# Editing an antibody Fv against a Fusarium PEBP-like protein

The target is a PEBP-like protein from Fusarium, or possibly one domain of it.

Target sequence: MHPDVDKALALANKDSTTKLEVVFDGKVIPSGDKVQKNAAHATPQLNLINGEPGTYIAVSLDLDAPVVSLPFLSPIMHWIHPNLESHGVGILKENTPSLVDWLAPTPPPFSGPHRYMFVVYKQPSTWDNEQWKARFAKSMGVWKRTNWHLEKFTRKAGLEDPVAASYFYV

Starting Fv, numbered sequentially along each chain: VH: EVQLVQSGAEVKKPGSSVKVSCKASGGTLSSYAINWVRQAPGQGLEWMGGIFPVLGYINYAQKFQGRVTITADESTSTAYMELSSLRSEDTAVYFCAREEIGDDDYFDIWGQGTMVTVSS VL: QSVLTQPPSASGTPGLRVTISCSGSSSNFGFLDMNWYQHLPGTAPKLLIHSDDERPSGVPDRFSGSKSGTSASLAISGLQSEDEADYYCAAYDYQHDSTVFGGGTKLTVL

This is the structural model for those sequences.
Amino acid sequence: MHPDVDKALALANKDSTTKLEVVFDGKVIPSGDKVQKNAAHATPQLNLINGEPGTYIAVSLDLDAPVVSLPFLSPIMHWIHPNLESHGVGILKENTPSLVDWLAPTPPPFSGPHRYMFVVYKQPSTWDNEQWKARFAKSMGVWKRTNWHLEKFTRKAGLEDPVAASYFYV
Amino acid sequence: EVQLVQSGAEVKKPGSSVKVSCKASGGTLSSYAINWVRQAPGQGLEWMGGIFPVLGYINYAQKFQGRVTITADESTSTAYMELSSLRSEDTAVYFCAREEIGDDDYFDIWGQGTMVTVSS
Amino acid sequence: QSVLTQPPSASGTPGLRVTISCSGSSSNFGFLDMNWYQHLPGTAPKLLIHSDDERPSGVPDRFSGSKSGTSASLAISGLQSEDEADYYCAAYDYQHDSTVFGGGTKLTVL
């Protein structure tokens, strides 16, 4: 049971004026869509529709690993990207590199499609990017990405409720 | 209820190899890694490496890279650690320890230890 | 690689409280999960505290952990003779994909 994951997923399914768009190579991926694996290979960009100007942190998780029927490795953390700046419109500006690089989806062929969720939080003024860079490895291996506790991260980083979330199937 | 049971004590000569086994009983290793930690006489605990058999991931401590080989046999729920080119400094008690994978990084269950003595 | 520093020894009186410190040299110390192990001579090490302050089932509530700034502490209240052991702090070094142990603290109960 991952309460912060459940909260973000519920937000992704809610009809709200603030929405998260996930963009691969200039193509917007609608929430709930099924996407071919090669279309999600590149590092994503994010657009926050009707969000307040400010700085945000994004996290992406595979919710259905290793297989949908028995997801005992879930969630797998695929991405952590701080310092995403919104001016109220357009693709969030990446003022720094990602904290943990995008791990492209590779769900096993015998599984049903996996949900890849994206969640965005307001970045707190207490965020110290150099300390977090030292805490994480940019190209973390899958071992430390599996069974990843989003609530541990949100608590240690002082993150409040998620602002927006979206997911797609691969 | 899960226990890690290790192979018995060994006496080895310098330059040889030792292979220690660690069998999990009373459970599966499907979401667990097996780590190897040693303690030389009068010294503290020293991590050597670990394996997550389900995903096939192996990490080695830099100090032991090239001398240690960690493997696992999923069918018998057994992990192995082999240390080659033994020296007297490798005299130690060798422990295996279970770690649930993920961002939790603690060892919840430990084997009883295997004494390895390296002497001429 | 990160270094975890513990005093090499500590002593306490039965029934009283003792603390064992663990400090890190890394700027990310406050974000690490600190774990504590008890090692009685001739036995397997035992997990006492994980995730800074979480006590596993079967560990008496007189053991507690805390972390603040650059220091972590294991506290033992109601000290008993059976608590005489070696105590190790440990954390994961994400830059080197390795577990690091402190040097250990030998606790004597007088």

All structures and binding effects described here are predictions, and none has been measured.

## 1. Heavy-chain Ile101

With asparagine in place of heavy-chain Ile101, the predicted affinity for the target rises. In CDR-H3, the isoleucine packs against target Trp143 and hydrogen-bonds through its backbone to Asn147; the asparagine instead rests against Asn147. Nearby, heavy-chain Asp103 gains a backbone hydrogen bond with target Thr146, and heavy-chain Asp104 replaces it as a hydrogen-bond partner of the target's His149 side chain. A polar residue plausibly suits this polar target loop better. The variant becomes the parent, the best design so far, on which further edits are made.

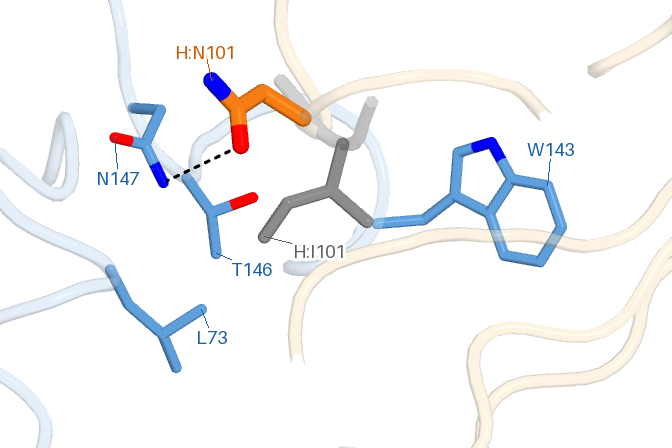
Asparagine (orange) in place of heavy-chain Ile101 (gray), with target Leu73, Trp143, Thr146 and Asn147 in blue. The close-ups each come from a single predicted structure, whose polar contacts are dashed; a bond that most other predictions lack is treated as absent in the text.

## 2. Heavy-chain Asn59 and light-chain Tyr92

In silico, with leucine in place of heavy-chain Asn59 and asparagine in place of light-chain Tyr92, affinity declines relative to the parent. The leucine reaches target Trp143, which Asn59 does not steadily touch. In CDR-L3, however, the shorter asparagine only grazes target Lys144, where the tyrosine packs, and light-chain Tyr94 slips off target Phe136 and Lys144. Lost packing may outweigh the gain, but this round cannot separate the edits. Neither is kept.

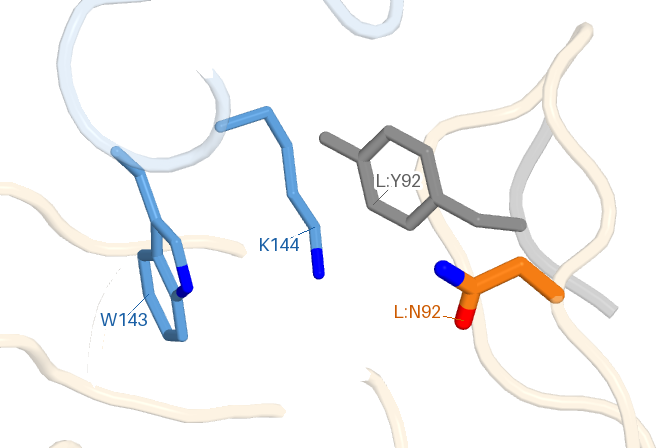
Asparagine in place of light-chain Tyr92, with target Trp143 and Lys144.

## 3. Light-chain Tyr94

If we introduce phenylalanine in place of light-chain Tyr94, predicted binding holds steady. Removing the hydroxyl removes a hydrogen bond to target Arg135. The ring also leaves target Phe136 and Met140, but stays against Arg135 and Lys144, which suggests that this remaining packing is sufficient. The parent retains tyrosine.

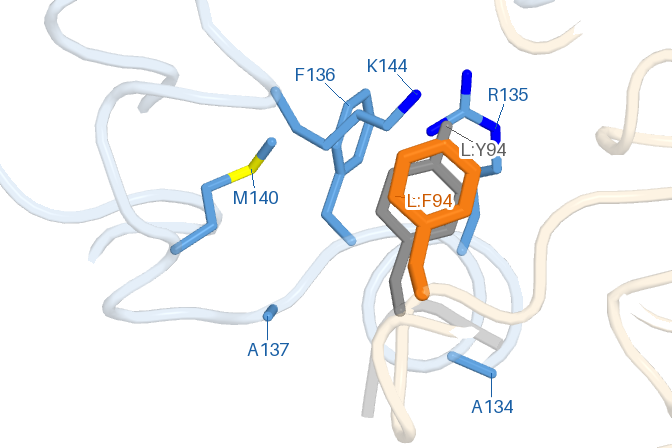
Phenylalanine in place of light-chain Tyr94, with target Arg135, Phe136, Met140 and Lys144.

## 4. Light-chain Asp33

Modelled in complex with the target, the variant with tyrosine in place of light-chain Asp33 is seemingly a weaker binder. This CDR-L1 aspartate forms salt bridges with Lys152 and Lys156 on a target helix. Tyrosine packs against those lysines and target Arg135 but cannot balance their charge. That loss probably dominates, despite a new salt bridge from light-chain Glu54 to target Arg155. Aspartate stays.

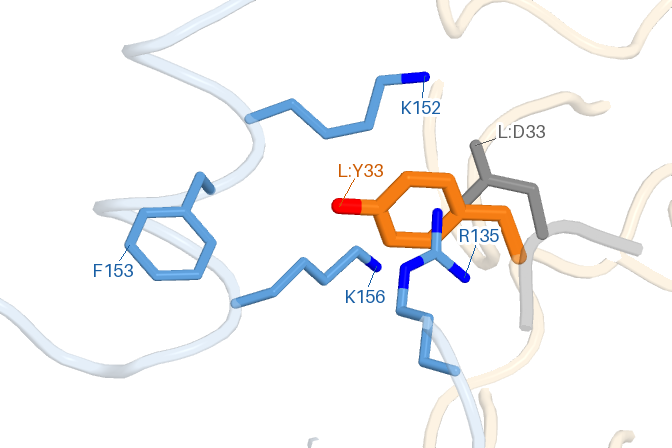
Tyrosine in place of light-chain Asp33, with target Arg135, Lys152 and Lys156.

## 5. Heavy-chain Ser31

Threonine in place of heavy-chain Ser31 neither helps nor hurts computed binding. Both residues lie against target Phe72 from CDR-H1, so the extra methyl group appears to add little to an existing contact. The edit is not carried forward.

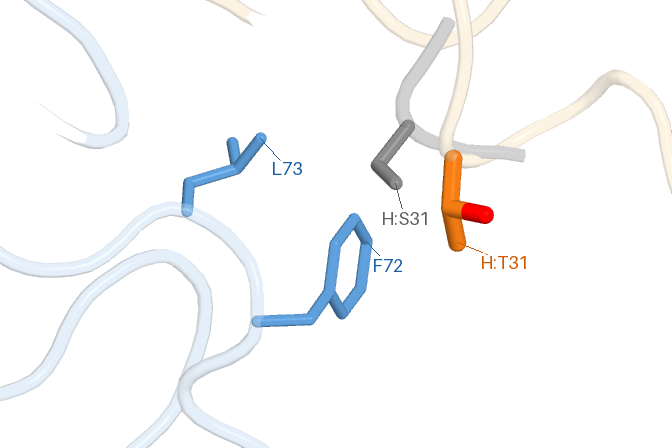
Threonine in place of heavy-chain Ser31, with target Phe72 and Leu73.

## 6. Heavy-chain Asn59

With phenylalanine in place of heavy-chain Asn59, predicted affinity stays where it was. The ring gives this CDR-H2 position the contact with target Trp143 that asparagine lacks, while light-chain Asp52 loses its salt bridge to target Lys156. As with leucine in round 2, reaching the tryptophan brings no evident net benefit. The parent is unchanged.

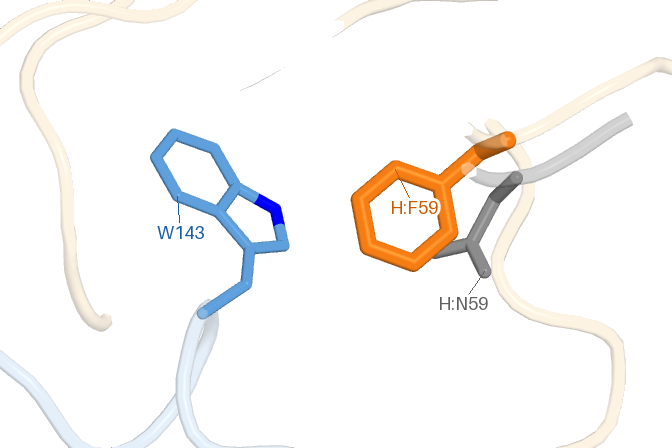
Phenylalanine in place of heavy-chain Asn59, with target Trp143.

## 7. Heavy-chain Gly102

In silico, the variant with glutamate in place of heavy-chain Gly102 is on par with the parent in affinity. The glycine backbone hydrogen-bonds to target Lys144, whereas glutamate just brushes Asn147. CDR-H3 also gives up hydrogen bonds to target Thr146 and His149, perhaps offset by new CDR-H2 packing against target Leu73 and Trp143. Glycine is retained.

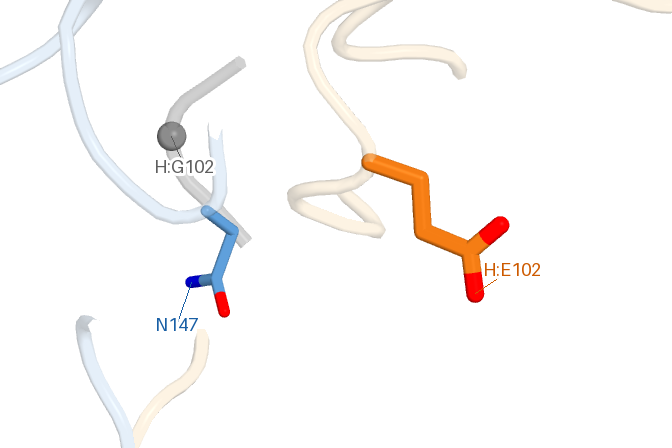
Glutamate in place of heavy-chain Gly102, with target Asn147 and the parent laid onto the new pose.

## 8. Light-chain Asp33

If we introduce phenylalanine in place of light-chain Asp33, the model predicts looser binding. The ring lies against target Arg135 and Lys156, but the salt bridges to Lys152 and Lys156 disappear, along with CDR-H3 contacts to target Thr146 and His149. Like tyrosine, phenylalanine seems a poor exchange for a negative charge, and it is discarded.

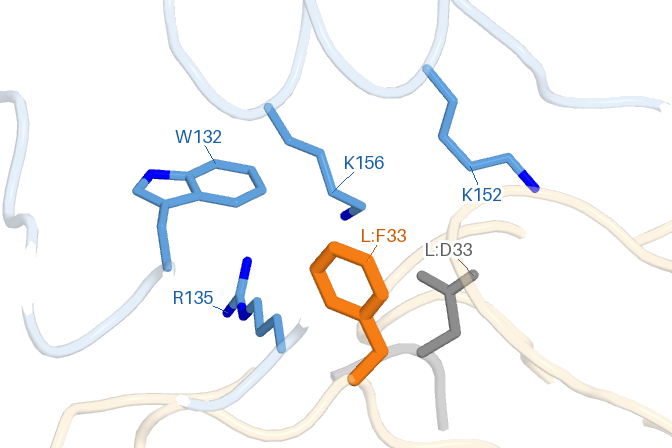
Phenylalanine in place of light-chain Asp33, with target Trp132, Arg135, Lys152 and Lys156.

## 9. Light-chain Tyr92

Modelled with the target, the variant with leucine in place of light-chain Tyr92 appears to be a far weaker binder. Leucine scarcely reaches target Lys144, and light-chain Tyr94 loses its packing against target Phe136 and Met140. Hydrophobicity alone is apparently insufficient: the tyrosine ring may both cover the lysine's aliphatic stem and hold the neighbouring tyrosine in position. The parent keeps Tyr92.

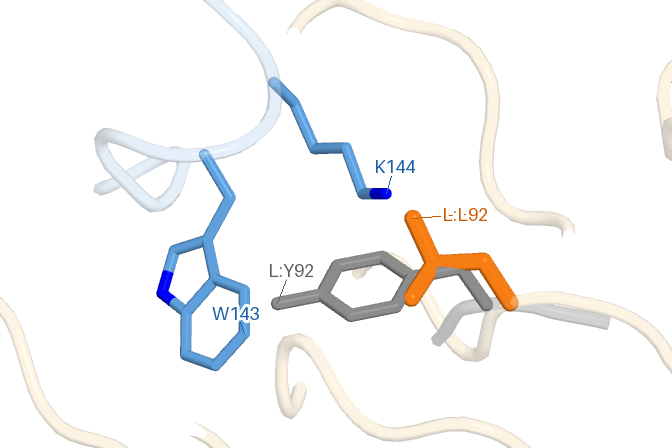
Leucine in place of light-chain Tyr92, with target Trp143 and Lys144.

## 10. Heavy-chain Gly50

Tyrosine in place of heavy-chain Gly50 leaves computed binding about the same. Glycine makes no lasting target contact from this CDR-H2 position, while tyrosine packs against and hydrogen-bonds to target Trp143. Other contacts shift, with heavy-chain Leu55 leaving target Val142, so the added bulk may simply trade one interaction for another. The edit is set aside.

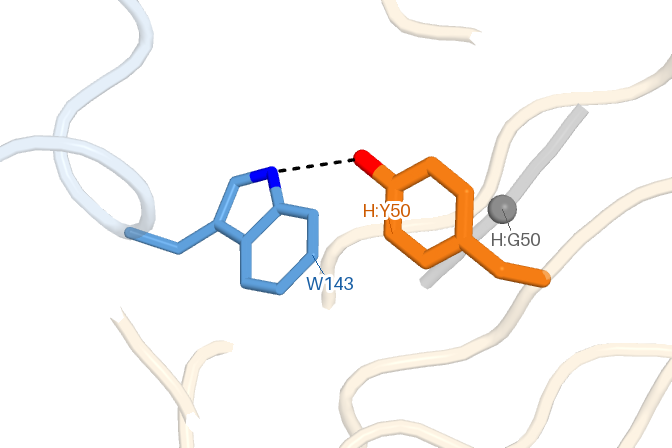
Tyrosine in place of heavy-chain Gly50, with target Trp143.

## 11. Light-chain Phe31 and Asp33

With histidine in place of light-chain Phe31 and isoleucine in place of light-chain Asp33, predicted affinity falls. Histidine preserves the phenylalanine's packing against target Gln131, Trp132 and Arg135, and adds hydrogen bonds to Gln131 and Trp132. Isoleucine touches Arg135 but forfeits the salt bridges to target Lys152 and Lys156. Earlier rounds make the lost charge a likely cause, though the histidine's own effect remains unknown. Both edits are dropped.

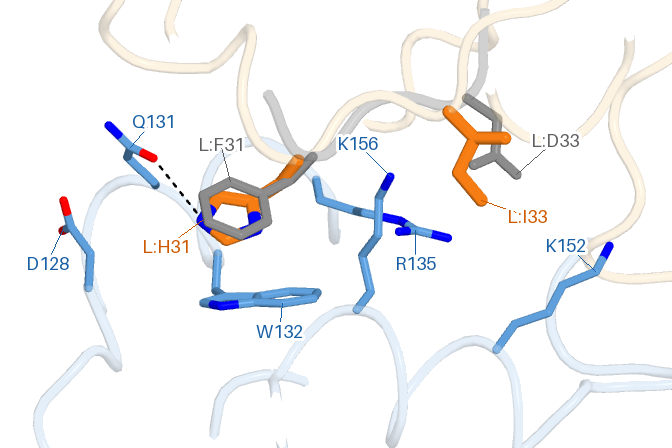
Histidine and isoleucine in place of light-chain Phe31 and Asp33, with target Gln131, Trp132, Arg135, Lys152 and Lys156.

## 12. Light-chain Asp33

In silico, affinity declines with leucine in place of light-chain Asp33. Leucine contacts target Arg135 instead of pairing with Lys152 and Lys156, and light-chain Phe31 loses its packing on that arginine. Aromatic and aliphatic replacements thus fare alike, pointing to the carboxylate as the feature that matters. The parent stands.

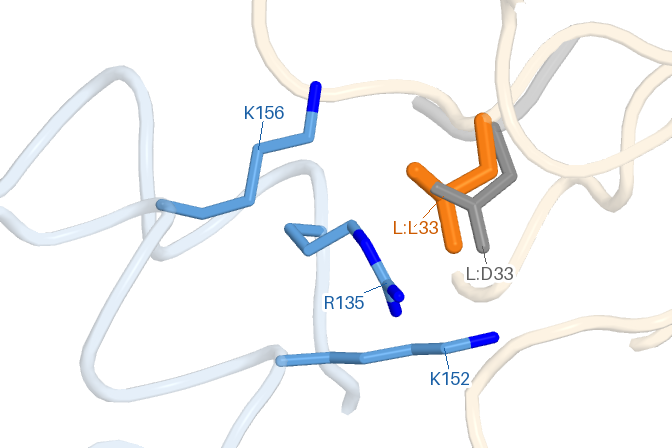
Leucine in place of light-chain Asp33, with target Arg135, Lys152 and Lys156.

## 13. Light-chain Phe31

If we introduce leucine in place of light-chain Phe31, we see tighter predicted binding. Leucine keeps the packing against target Gln131, Trp132 and Arg135 and the backbone hydrogen bond to Arg135, so its own contacts do not explain the gain. The smaller side chain may let CDR-L1 settle against this helix, since light-chain Ser27 and Asn28 gain hydrogen bonds to target Gln131 and Ala134, respectively. This variant becomes the parent.

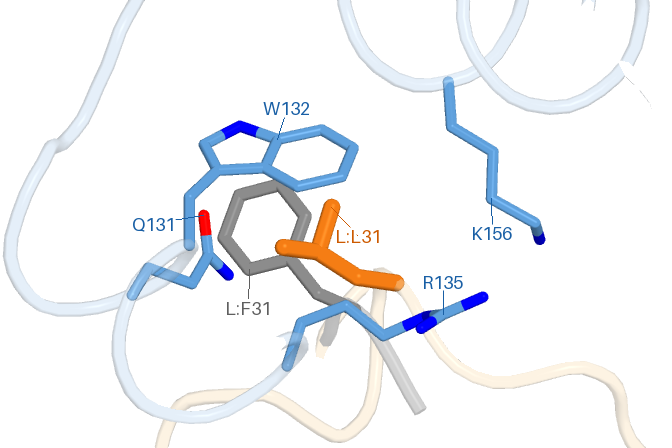
Leucine in place of light-chain Phe31, with target Gln131, Trp132, Arg135 and Lys156.

## 14. Heavy-chain Ala33

In the modelled complex, the variant with tyrosine in place of heavy-chain Ala33 is seemingly no different as a binder. The CDR-H1 alanine packs against target Trp143; tyrosine instead hydrogen-bonds to its backbone, and heavy-chain Glu99 loses its packing there. The exchange appears roughly even, and alanine remains.

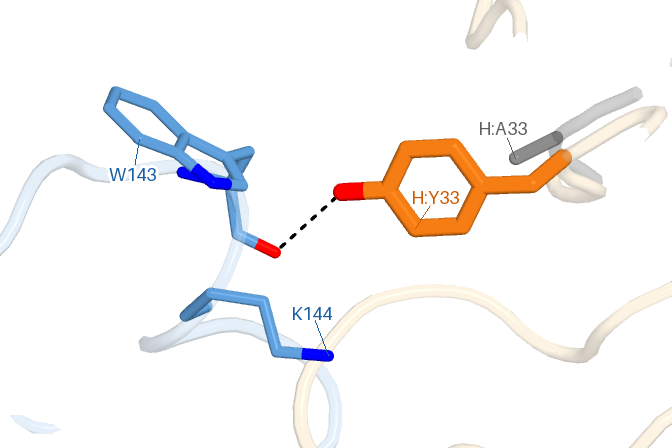
Tyrosine in place of heavy-chain Ala33, with target Trp143 and Lys144.

## 15. Heavy-chain Ser30 and light-chain Leu32

Threonine in place of heavy-chain Ser30, together with valine in place of light-chain Leu32, helps computed binding. Threonine packs against target Phe72, which serine hardly touches, while valine preserves the leucine's backbone hydrogen bond to target Lys156. Light-chain Gln95 gains packing on target Ala134, although light-chain Ser27 and Asn28 lose their recently gained hydrogen bonds. Better coverage of Phe72 is a possible explanation, but neither edit is tested alone. Both pass into the new parent.

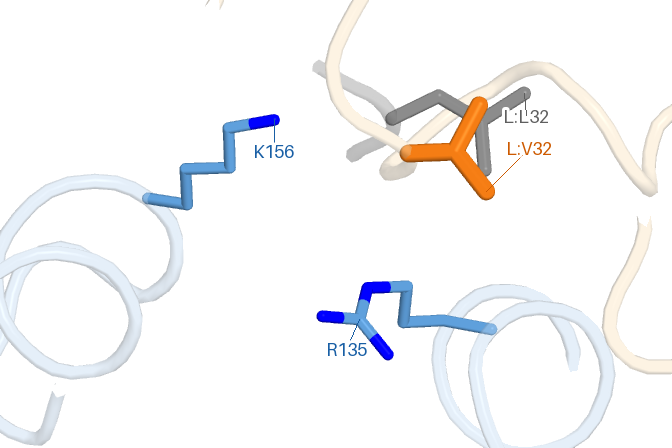
Valine in place of light-chain Leu32, with target Arg135 and Lys156.

## 16. Light-chain Tyr92 and Gln95

With glutamate in place of light-chain Tyr92 and alanine in place of light-chain Gln95, predicted affinity falls sharply. Glutamate swaps packing against target Lys144 for a salt bridge, but heavy-chain Glu99 loses its own bridge to that lysine. Alanine cannot make the glutamine's hydrogen bonds to the target backbone at Lys133, Ala134 and Phe136. Either edit could be responsible, and neither is kept.

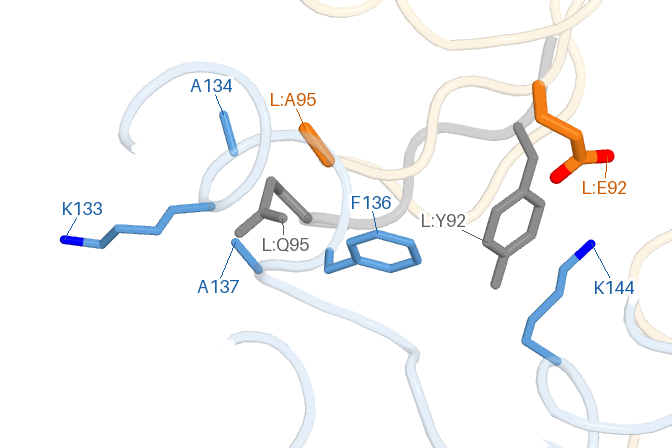
Glutamate and alanine in place of light-chain Tyr92 and Gln95, with target Lys133, Ala134, Phe136 and Lys144.

## What the predictions favor

The best design comes from round 15 and carries heavy-chain Thr30 and Asn101 with light-chain Leu31 and Val32. Its interface is confidently modelled, and it is predicted to bind far better than the starting Fv.

Final sequence: VH: EVQLVQSGAEVKKPGSSVKVSCKASGGTLTSYAINWVRQAPGQGLEWMGGIFPVLGYINYAQKFQGRVTITADESTSTAYMELSSLRSEDTAVYFCAREENGDDDYFDIWGQGTMVTVSS VL: QSVLTQPPSASGTPGLRVTISCSGSSSNFGLVDMNWYQHLPGTAPKLLIHSDDERPSGVPDRFSGSKSGTSASLAISGLQSEDEADYYCAAYDYQHDSTVFGGGTKLTVL

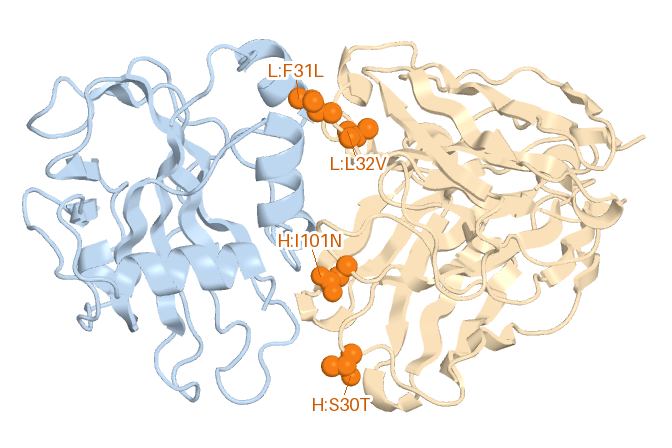
The final complex, with the target pale blue, the binder pale orange and side chains that differ from the start as orange spheres.

The predictions favor negative charge facing target Lys152 and Lys156, supplied by light-chain Asp33 and supported by light-chain Asp52 and heavy-chain Asp104. Target Lys144 appears to want an aromatic neighbour, light-chain Tyr92, alongside the charge of heavy-chain Glu99. Light-chain position 94 accepts tyrosine or phenylalanine, and light-chain Gln95 supplies hydrogen bonds to the target backbone, though its contribution is not isolated.

The target loop from Thr146 to His149 suits polar partners, with asparagine preferred to isoleucine at heavy-chain position 101. Against target Gln131, Trp132 and Arg135, leucine is preferred to phenylalanine at light-chain position 31. Heavy-chain Thr30, near target Phe72, and light-chain Val32 are supported only as a pair.

The models argue against hydrophobic replacements for light-chain Asp33 and against removing the ring of light-chain Tyr92. Target Trp143 is already surrounded by heavy-chain residues, and larger side chains at heavy-chain positions 33, 50 or 59 offer no predicted gain.